# Design review: a nanobody against holo-[acyl-carrier-protein] synthase

The starting design was a 118-residue nanobody modelled against a largely helical face of holo-[acyl-carrier-protein] synthase from Ignavibacteriota. All structures and changes in binding described here were computed, not measured.

Target sequence: MVEGVGIDIIEVSRIQKSIEDYGELFKDKVFTREEKAYCSEKPFPYQHYAARFAAKEAFSKATGTGWNDTFSWQEVEVINEASGKPYLRLRGLALKNVGRKRVFLSLSHSGDYVAAVVVIEG

Starting nanobody: QVQLVETGGGLVQAGGSLRLSCATSGFIVALDNNGWYRQAPGKERELVASIRFLGGPTYADSVKGRFTISRDNAKNTISLEMNSLKPDDTAVYYCNIRDLGIPNSNNWGQGTQVTVSS

Modelled complex:
Amino acid sequence: MVEGVGIDIIEVSRIQKSIEDYGELFKDKVFTREEKAYCSEKPFPYQHYAARFAAKEAFSKATGTGWNDTFSWQEVEVINEASGKPYLRLRGLALKNVGRKRVFLSLSHSGDYVAAVVVIEG
Amino acid sequence: QVQLVETGGGLVQAGGSLRLSCATSGFIVALDNNGWYRQAPGKERELVASIRFLGGPTYADSVKGRFTISRDNAKNTISLEMNSLKPDDTAVYYCNIRDLGIPNSNNWGQGTQVTVSS
Repeated sequence: MVEGVGIDIIEVSRIQKSIEDYGELFKDKVFTREEKAYCSEKPFPYQHYAARFAAKEAFSKATGTGWNDTFSWQEVEVINEASGKPYLRLRGLALKNVGRKRVFLSLSHSGDYVAAVVVIEG
Repeated sequence: QVQLVETGGGLVQAGGSLRLSCATSGFIVALDNNGWYRQAPGKERELVASIRFLGGPTYADSVKGRFTISRDNAKNTISLEMNSLKPDDTAVYYCNIRDLGIPNSNNWGQGTQVTVSS
């Protein structure tokens, strides 16, 4: 049974501006080392950073509590399979919040926008 | 070592204005969720206004149109402009920052008293 759905849409340019203004301070706060490595290898890294940001926001919305004092950016990690298929790897409080439920992620990009959808199924 | 220090509280007549300021150290206010809360004697602490990272401000219904939250990214401060104050606004006001890079982050200042006389 679907127990939560979250969606986020973000402008790539807003993420680009945050990276330009704050550099590693922003990237280290929001993204894991593995996420930074993946995104930085891409010819257009900002859209990939934006996708990860949107995925984490969509996850927080799908839990029904948002970012209320339970888990951090670092505990919700976007991983791409060799095929390019994305999924969420959860740690710590984010993992405890989900428990044994299944979490699904879908990403889309059009122009300056990235959309992320997260479904939590119990 | 993070610190939040509120200033700008005081005694003001009903209908008056105050501006609260929160000086922060150990935070980058532009990258965190920021808020002002208040607590009147004998009551629970309640959210007054907040700004989330990459989001606009949000207000409690009781203060909409009268209060404005803002942040100064260069000075790393969070402010609350309070207009048309009412006796019911009397409370200790607290600055709050949540660093979402850290699990269970929830950081409070010591508070500043606002007293609105009729």

Numbering runs sequentially along each chain, not by an antibody scheme.

In CDR1, Ile28, Ala30 and Leu31 covered a patch formed by target Tyr22, Leu25 and Phe26, while Asp32 paired with target Lys29. In CDR2, Arg52 formed a salt bridge with target Glu57, and Phe53 and Leu54 lay against the target's own Phe53 and its neighbours. In CDR3, Arg98 and Asp99 paired with target Asp69 and Lys29 respectively, and Leu100 rested on target Trp67 and Trp73.

## The helical face and its rim

With Arg52→Lys/Leu54→Glu/Gly101→Val in place, the target was predicted to be engaged about as well as by the starting design, which remained the current lead. The pose shifted, Lys52 missed target Glu57, and Glu54 left target Arg14 and Phe53 for Ile10. Val101 met target Lys29 and Val30 and took over Leu100's backbone hydrogen bond to target Trp73, perhaps offsetting the losses.

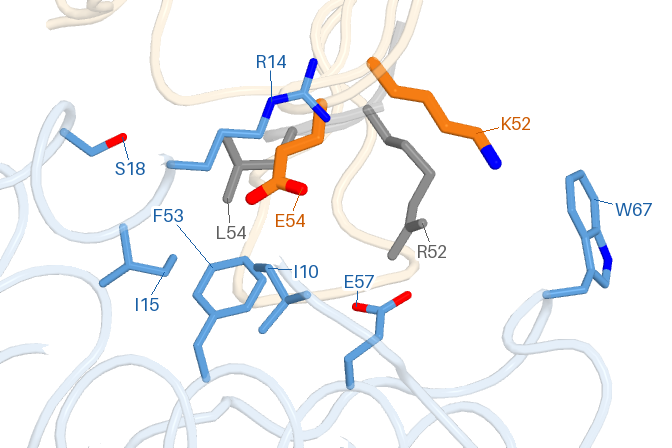
Leu54→Glu and Arg52→Lys near target Ile10, Arg14 and Glu57, with old side chains gray, new ones orange and target residues blue. Throughout, dashed lines are the polar contacts of just the one model drawn; the description keeps to bonds found in a majority of the models.

Our calculations indicated that Leu31→Asp strongly disfavored complex formation. Leucine had nestled among target Tyre22, Leu25, Phe26 and Lys29, and the variant had no reliable pose. Burying a carboxylate in this mostly nonpolar patch was probably too costly.

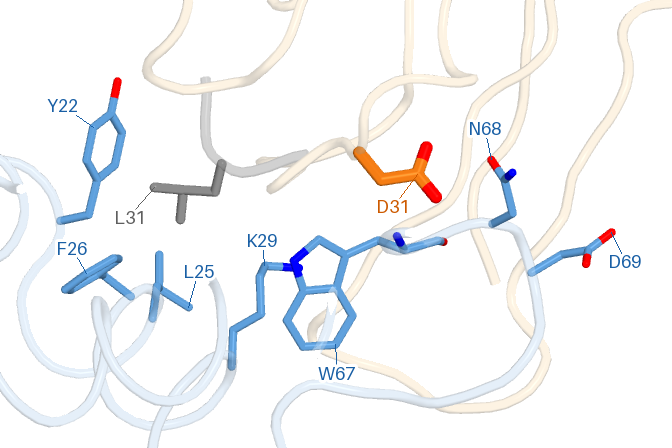
Leu31→Asp, overlaid on the earlier pose, beside target Tyr22, Leu25 and Phe26.

Modelling placed Ile28→Thr/Phe53→Leu/Leu54→Pro below the current lead. Thr28 let go of target Leu25, and Leu53 kept target Phe26 but not Phe53. Pro54 reached target Ile10 and Ile15 but lost the backbone hydrogen bond to target Arg14. Any of these losses could have contributed.

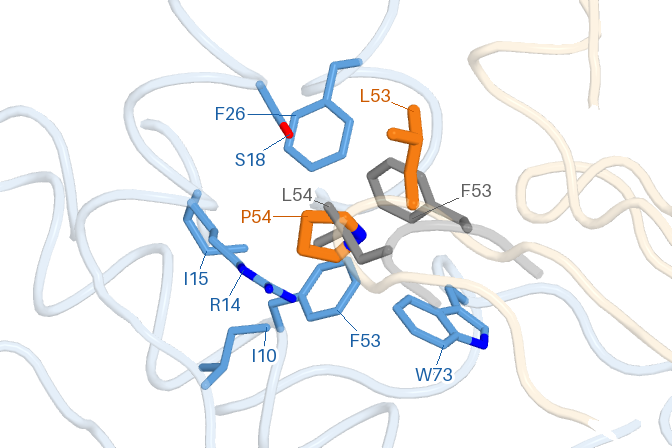
Leu54→Pro and Phe53→Leu near target Arg14, Phe26 and Phe53.

With Arg98→His/Gly101→Asp/Pro103→Gly, predicted engagement was far poorer, and no dependable pose emerged. Histidine would be a weak replacement for arginine opposite target Asp69, and glycine removed the ring that had touched target Ser72 and Glu75, but the effects could not be separated.

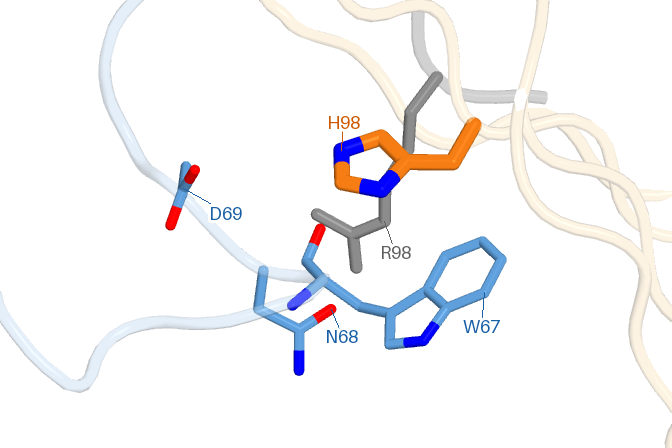
Arg98→His beside target Trp67, Asn68 and Asp69.

The calculations showed Leu31→Lys/Leu54→Met/Pro103→Asn working strongly against the complex. In a shifted pose, Lys31 abandoned the patch around target Tyr22 for Trp73, and Asn103 made no lasting contact. Met54 preserved leucine's interactions, making it the less likely culprit.

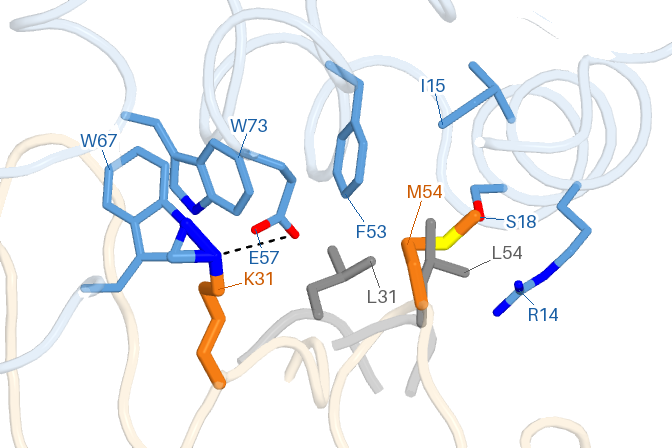
Leu54→Met and Leu31→Lys with target Arg14, Phe53 and Trp73.

Phe53→Leu alone ranked above the starting design in predicted binding and became the current lead. Leucine still touched target Phe26 and Phe53, and neighbouring Leu54 now reached target Phe26 too. Framework Leu47 picked up target Trp67 as Leu100 released it. The smaller hydrophobic side chain may have let CDR2 settle more closely.

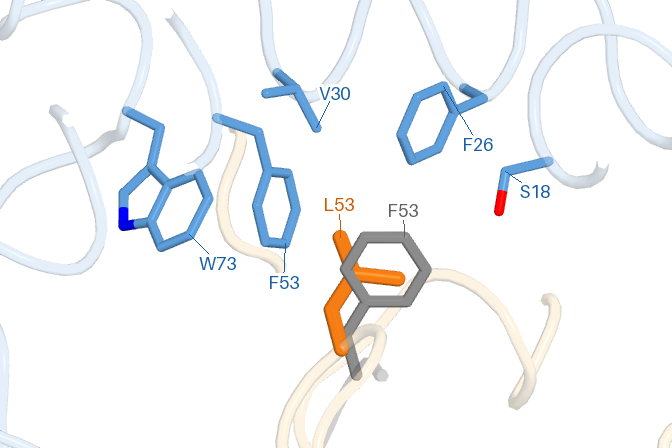
Binder Phe53→Leu among target Phe26, Val30, Phe53 and Trp73.

## The loops around target Lys29 and Ser72

Carrying Leu31→His/Arg98→Ile/Asp99→Ser, the nanobody was expected to engage the target far less well than the current lead. It could not be placed reliably. The mutations removed the nonpolar leucine from CDR1, an arginine then lying on target Trp67, and a charge partner of target Lys29.

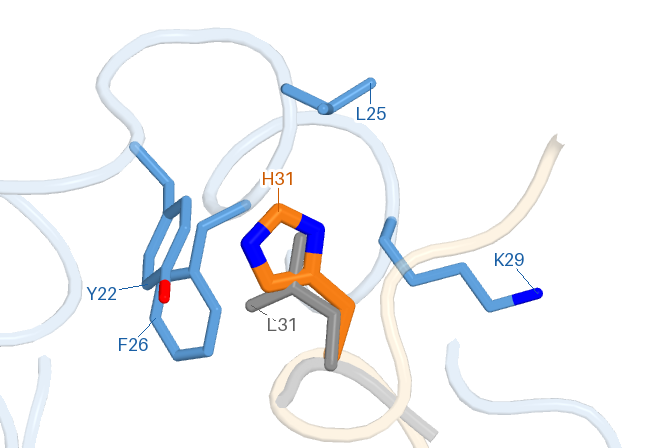
Leu31→His beside target Tyr22, Leu25, Phe26 and Lys29.

Our calculations found Ile102→Tyr roughly neutral toward complex formation, and the current lead stood. Both side chains only grazed target Ser72, suggesting a position with room to spare.

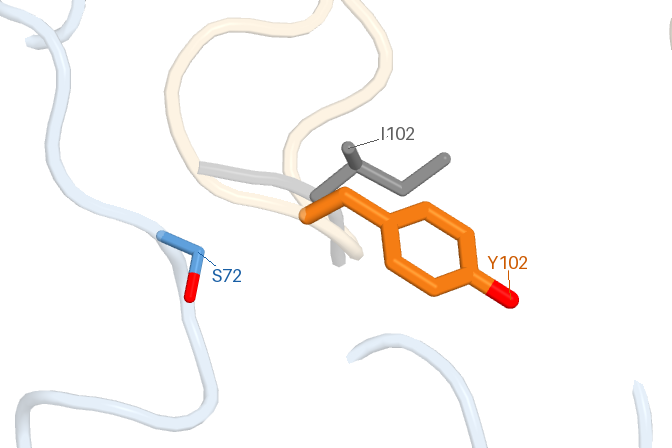
Ile102→Tyr next to target Ser72.

The prediction for Leu31→Tyr/Asp99→Leu/Gly101→Ala fell far below the current lead, without a trustworthy pose. Tyrosine may have fitted poorly in Leu31's place, and Leu99 could not replace the salt bridge to target Lys29.

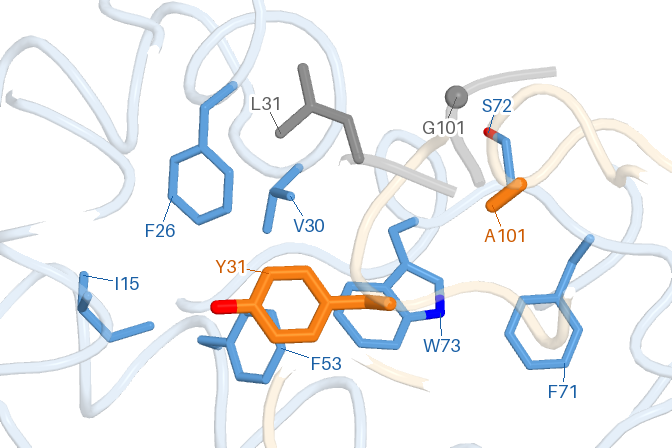
Leu31→Tyr and Gly101→Ala, overlaid on the earlier pose, near target Phe26, Val30 and Trp73.

With Leu31→His/Gly55→Ser/Gly101→Pro in place, modelled engagement was much weaker and the pose uncertain. Both glycines had made only glancing contact, so losing Leu31's packing was a plausible cause, although proline could also have distorted CDR3.

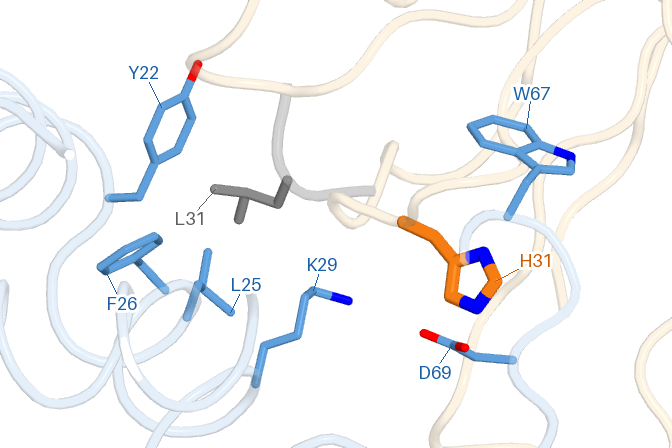
Leu31→His, overlaid on the earlier pose, with target Tyr22, Leu25 and Phe26.

Ala30→Gly/Gly55→Ser/Ile102→Asn was calculated to disfavor the complex heavily. Gly30 largely lost alanine's contact with target Tyr22, Ser55 only brushed target Arg14 and Glu57, and Asn102 found no steady partner. Binder Asn104 lost a backbone hydrogen bond to target Thr70, while Arg98 gained one to the backbone of target Asp69. These modest changes did not fully explain the drop.

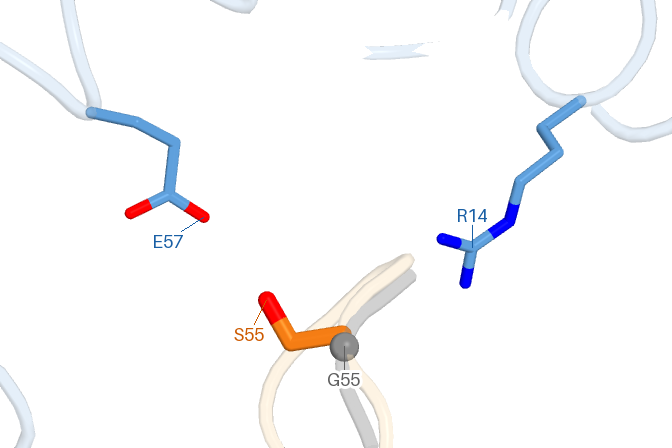
Gly55→Ser near target Arg14 and Glu57.

Modelling put Leu31→Arg/Ser50→Ile/Asp99→Glu far beneath the current lead and gave no credible pose. Arg31 would bring positive charge near target Lys29, and Ile50 would add bulk where serine had touched target Trp67. Glu99 kept the charge used to pair with target Lys29 but changed its reach.

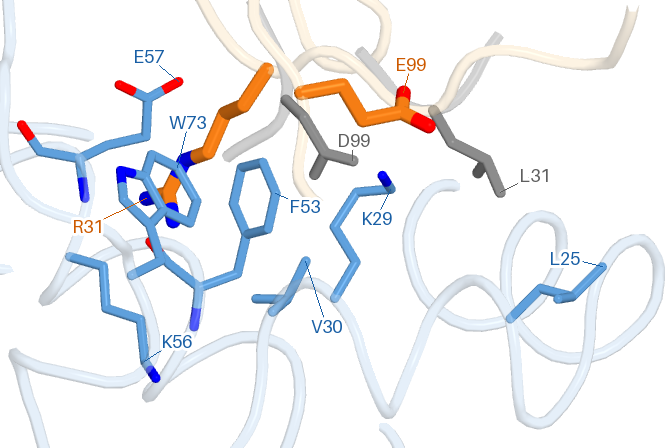
Leu31→Arg and Asp99→Glu, overlaid on the earlier pose, near target Leu25, Lys29 and Trp73.

## Around target Trp67, Trp73 and the CDR2 site

With Asn33→Trp/Gly35→Val/Arg52→Phe, the target was predicted to be engaged less well than by the current lead. Trp33 lay against target Gly66 and Trp67, and Val35 had no stable contact. Phe52 moved from target Trp67 to Trp73, giving up arginine's salt bridge to target Glu57 and hydrogen bond to target Gly66. The new aromatic packing apparently did not compensate.

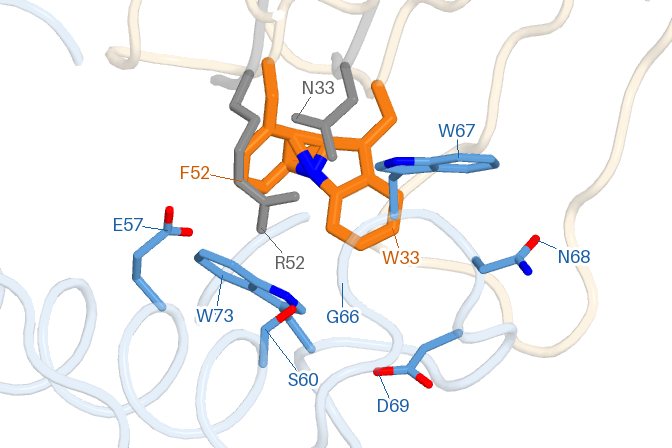
Arg52→Phe and Asn33→Trp with target Glu57, Gly66, Trp67 and Trp73.

Our calculations indicated that Thr58→Asn/Leu100→Lys/Ile102→Tyr favored complex formation, and all three mutations joined the current lead. Lys100 kept leucine's packing and backbone hydrogen bond with target Trp73 and added a salt bridge to target Asp69, a double role suited to its long chain and charged tip. Asn58 made no steady contact and Tyr102 had been neutral alone, so Lys100 was the likeliest contributor, though it was never tested separately.

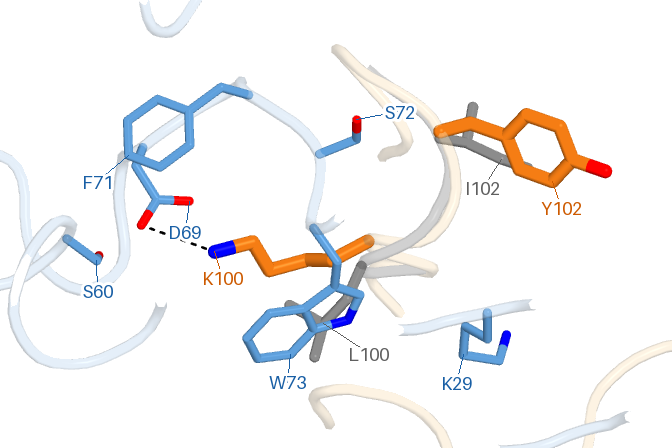
Leu100→Lys and Ile102→Tyr near target Asp69, Ser72 and Trp73.

Leu54→Trp ranked far below the current lead in predicted binding. Leucine had fitted among target Arg14, Ile15, Phe26 and Phe53, with a backbone hydrogen bond to that arginine. Tryptophan held none of these contacts, and adjacent Leu53 lost target Phe26. The rigid indole was probably too large for the site.

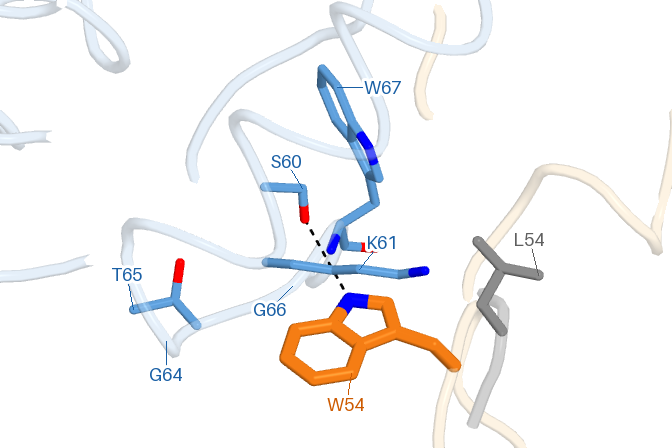
Leu54→Trp, with the old binder overlaid on the new pose, near target Lys61, Thr65 and Trp67.

With Ile51→Val/Arg52→Thr/Leu53→Gly in place, computed engagement was far worse. Positions 51 and 52 stayed near target Trp67, but Gly53 had no side chain to set against target Phe26, Phe53 and Trp73. Binder Leu31 left target Tyr22 and Leu25 for Phe53, possibly moving toward the vacated space.

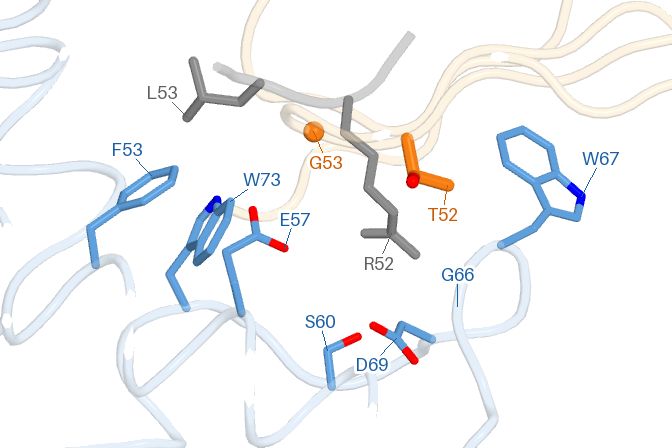
Arg52→Thr and Leu53→Gly beside target Phe53, Glu57, Trp67 and Trp73.

By our calculations, Asn34→Asp strongly disfavored the complex, leaving no reliable pose. Asparagine had scarcely touched target Trp67, so direct contacts did not explain the result. The new charge may have disturbed the nanobody's own loops.

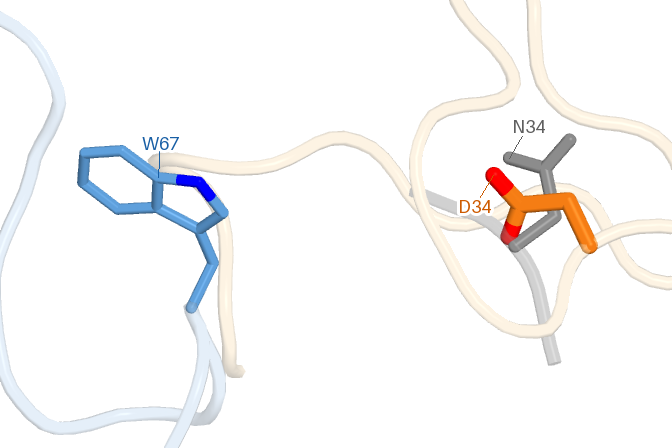
Asn34→Asp near target Trp67.

Modelling placed Ile51→Leu/Arg52→Lys/Pro103→Asp above the current lead, which it replaced. Lys52 stayed on target Trp67 and restored the salt bridge to target Glu57, which arginine had by then lost. Leu51 remained marginal, and Asp103 gave up proline's contact with target Leu93. Meanwhile, binder Arg98 left target Trp67 and hydrogen-bonded to the backbones of target Thr70 and Phe71. These polar contacts may explain the gain, but no single mutation could be credited.

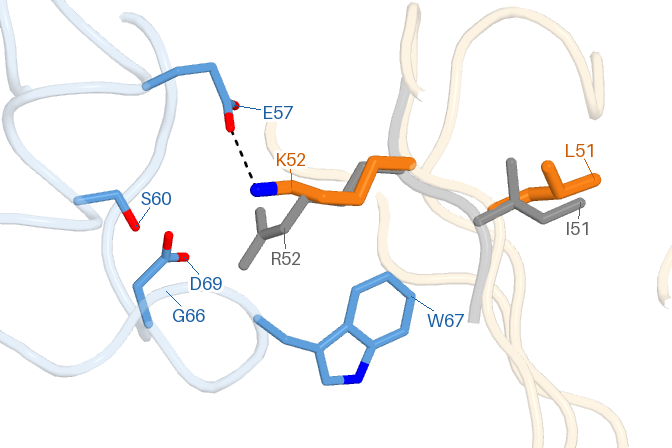
Arg52→Lys and Ile51→Leu with target Glu57, Gly66 and Trp67.

With Asn33→Ile, the target was predicted to be held less well, and the mutation was dropped. Isoleucine lost asparagine's contact with target Trp67, and framework Tyr37 lost its hydrogen bond to the same residue. A new contact there from binder Asn58 seemed insufficient to make up for them.

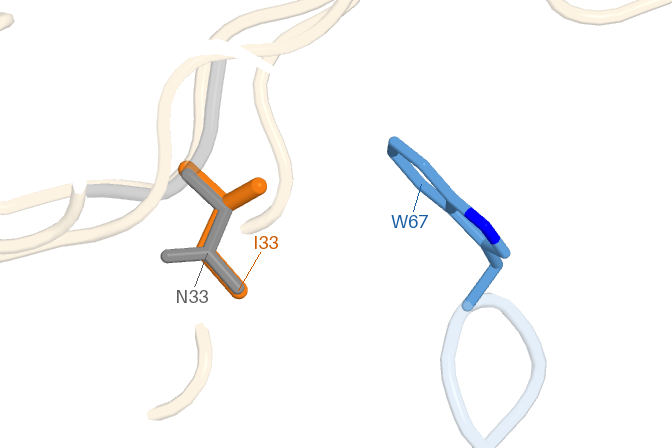
Asn33→Ile beside target Trp67.

## The whole interface

The best design carried Ile51→Leu/Arg52→Lys/Phe53→Leu/Thr58→Asn/Leu100→Lys/Ile102→Tyr/Pro103→Asp. Its predicted binding was far better than the starting design's, and its interface was modelled with confidence.

Final nanobody: QVQLVETGGGLVQAGGSLRLSCATSGFIVALDNNGWYRQAPGKERELVASLKLLGGPNYADSVKGRFTISRDNAKNTISLEMNSLKPDDTAVYYCNIRDKGYDNSNNWGQGTQVTVSS

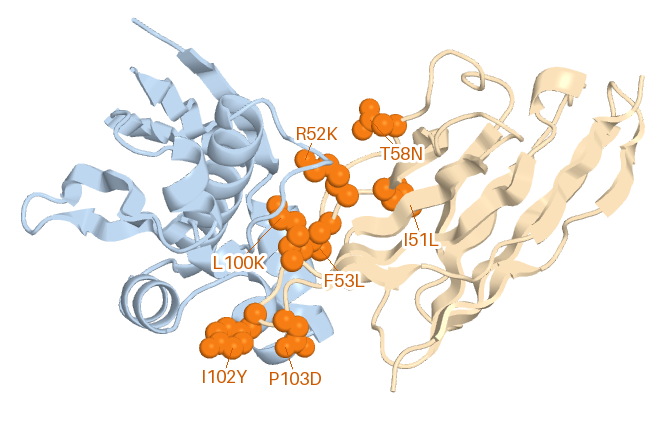
The final complex, with the target pale blue, the binder pale orange and side chains that differ from the start as orange spheres.

The predictions favor medium-sized aliphatic side chains against the target's helices: binder Leu31 on target Tyr22, Leu25 and Phe26, and binder Leu53 and Leu54 around target Phe26 and Phe53. Leucine outperformed phenylalanine at position 53. Every variant replacing Leu31 fared far worse, although only aspartate was tried alone.

Around that core, they favor complementary charges: binder Asp32 and Asp99 for target Lys29, Lys52 for target Glu57, and Arg98 and Lys100 for target Asp69. This pattern rests on modelled contacts and combined mutations. Target Trp67 was best accommodated by binder Asn33, Ser50 and Lys52 together with framework Tyr37 and Leu47, while binder position 102 accepted either isoleucine or tyrosine.

In the binder, the predictions argue against charged or aromatic residues at 31, glycine at 53, tryptophan at 54, isoleucine at 33 and aspartate at 34.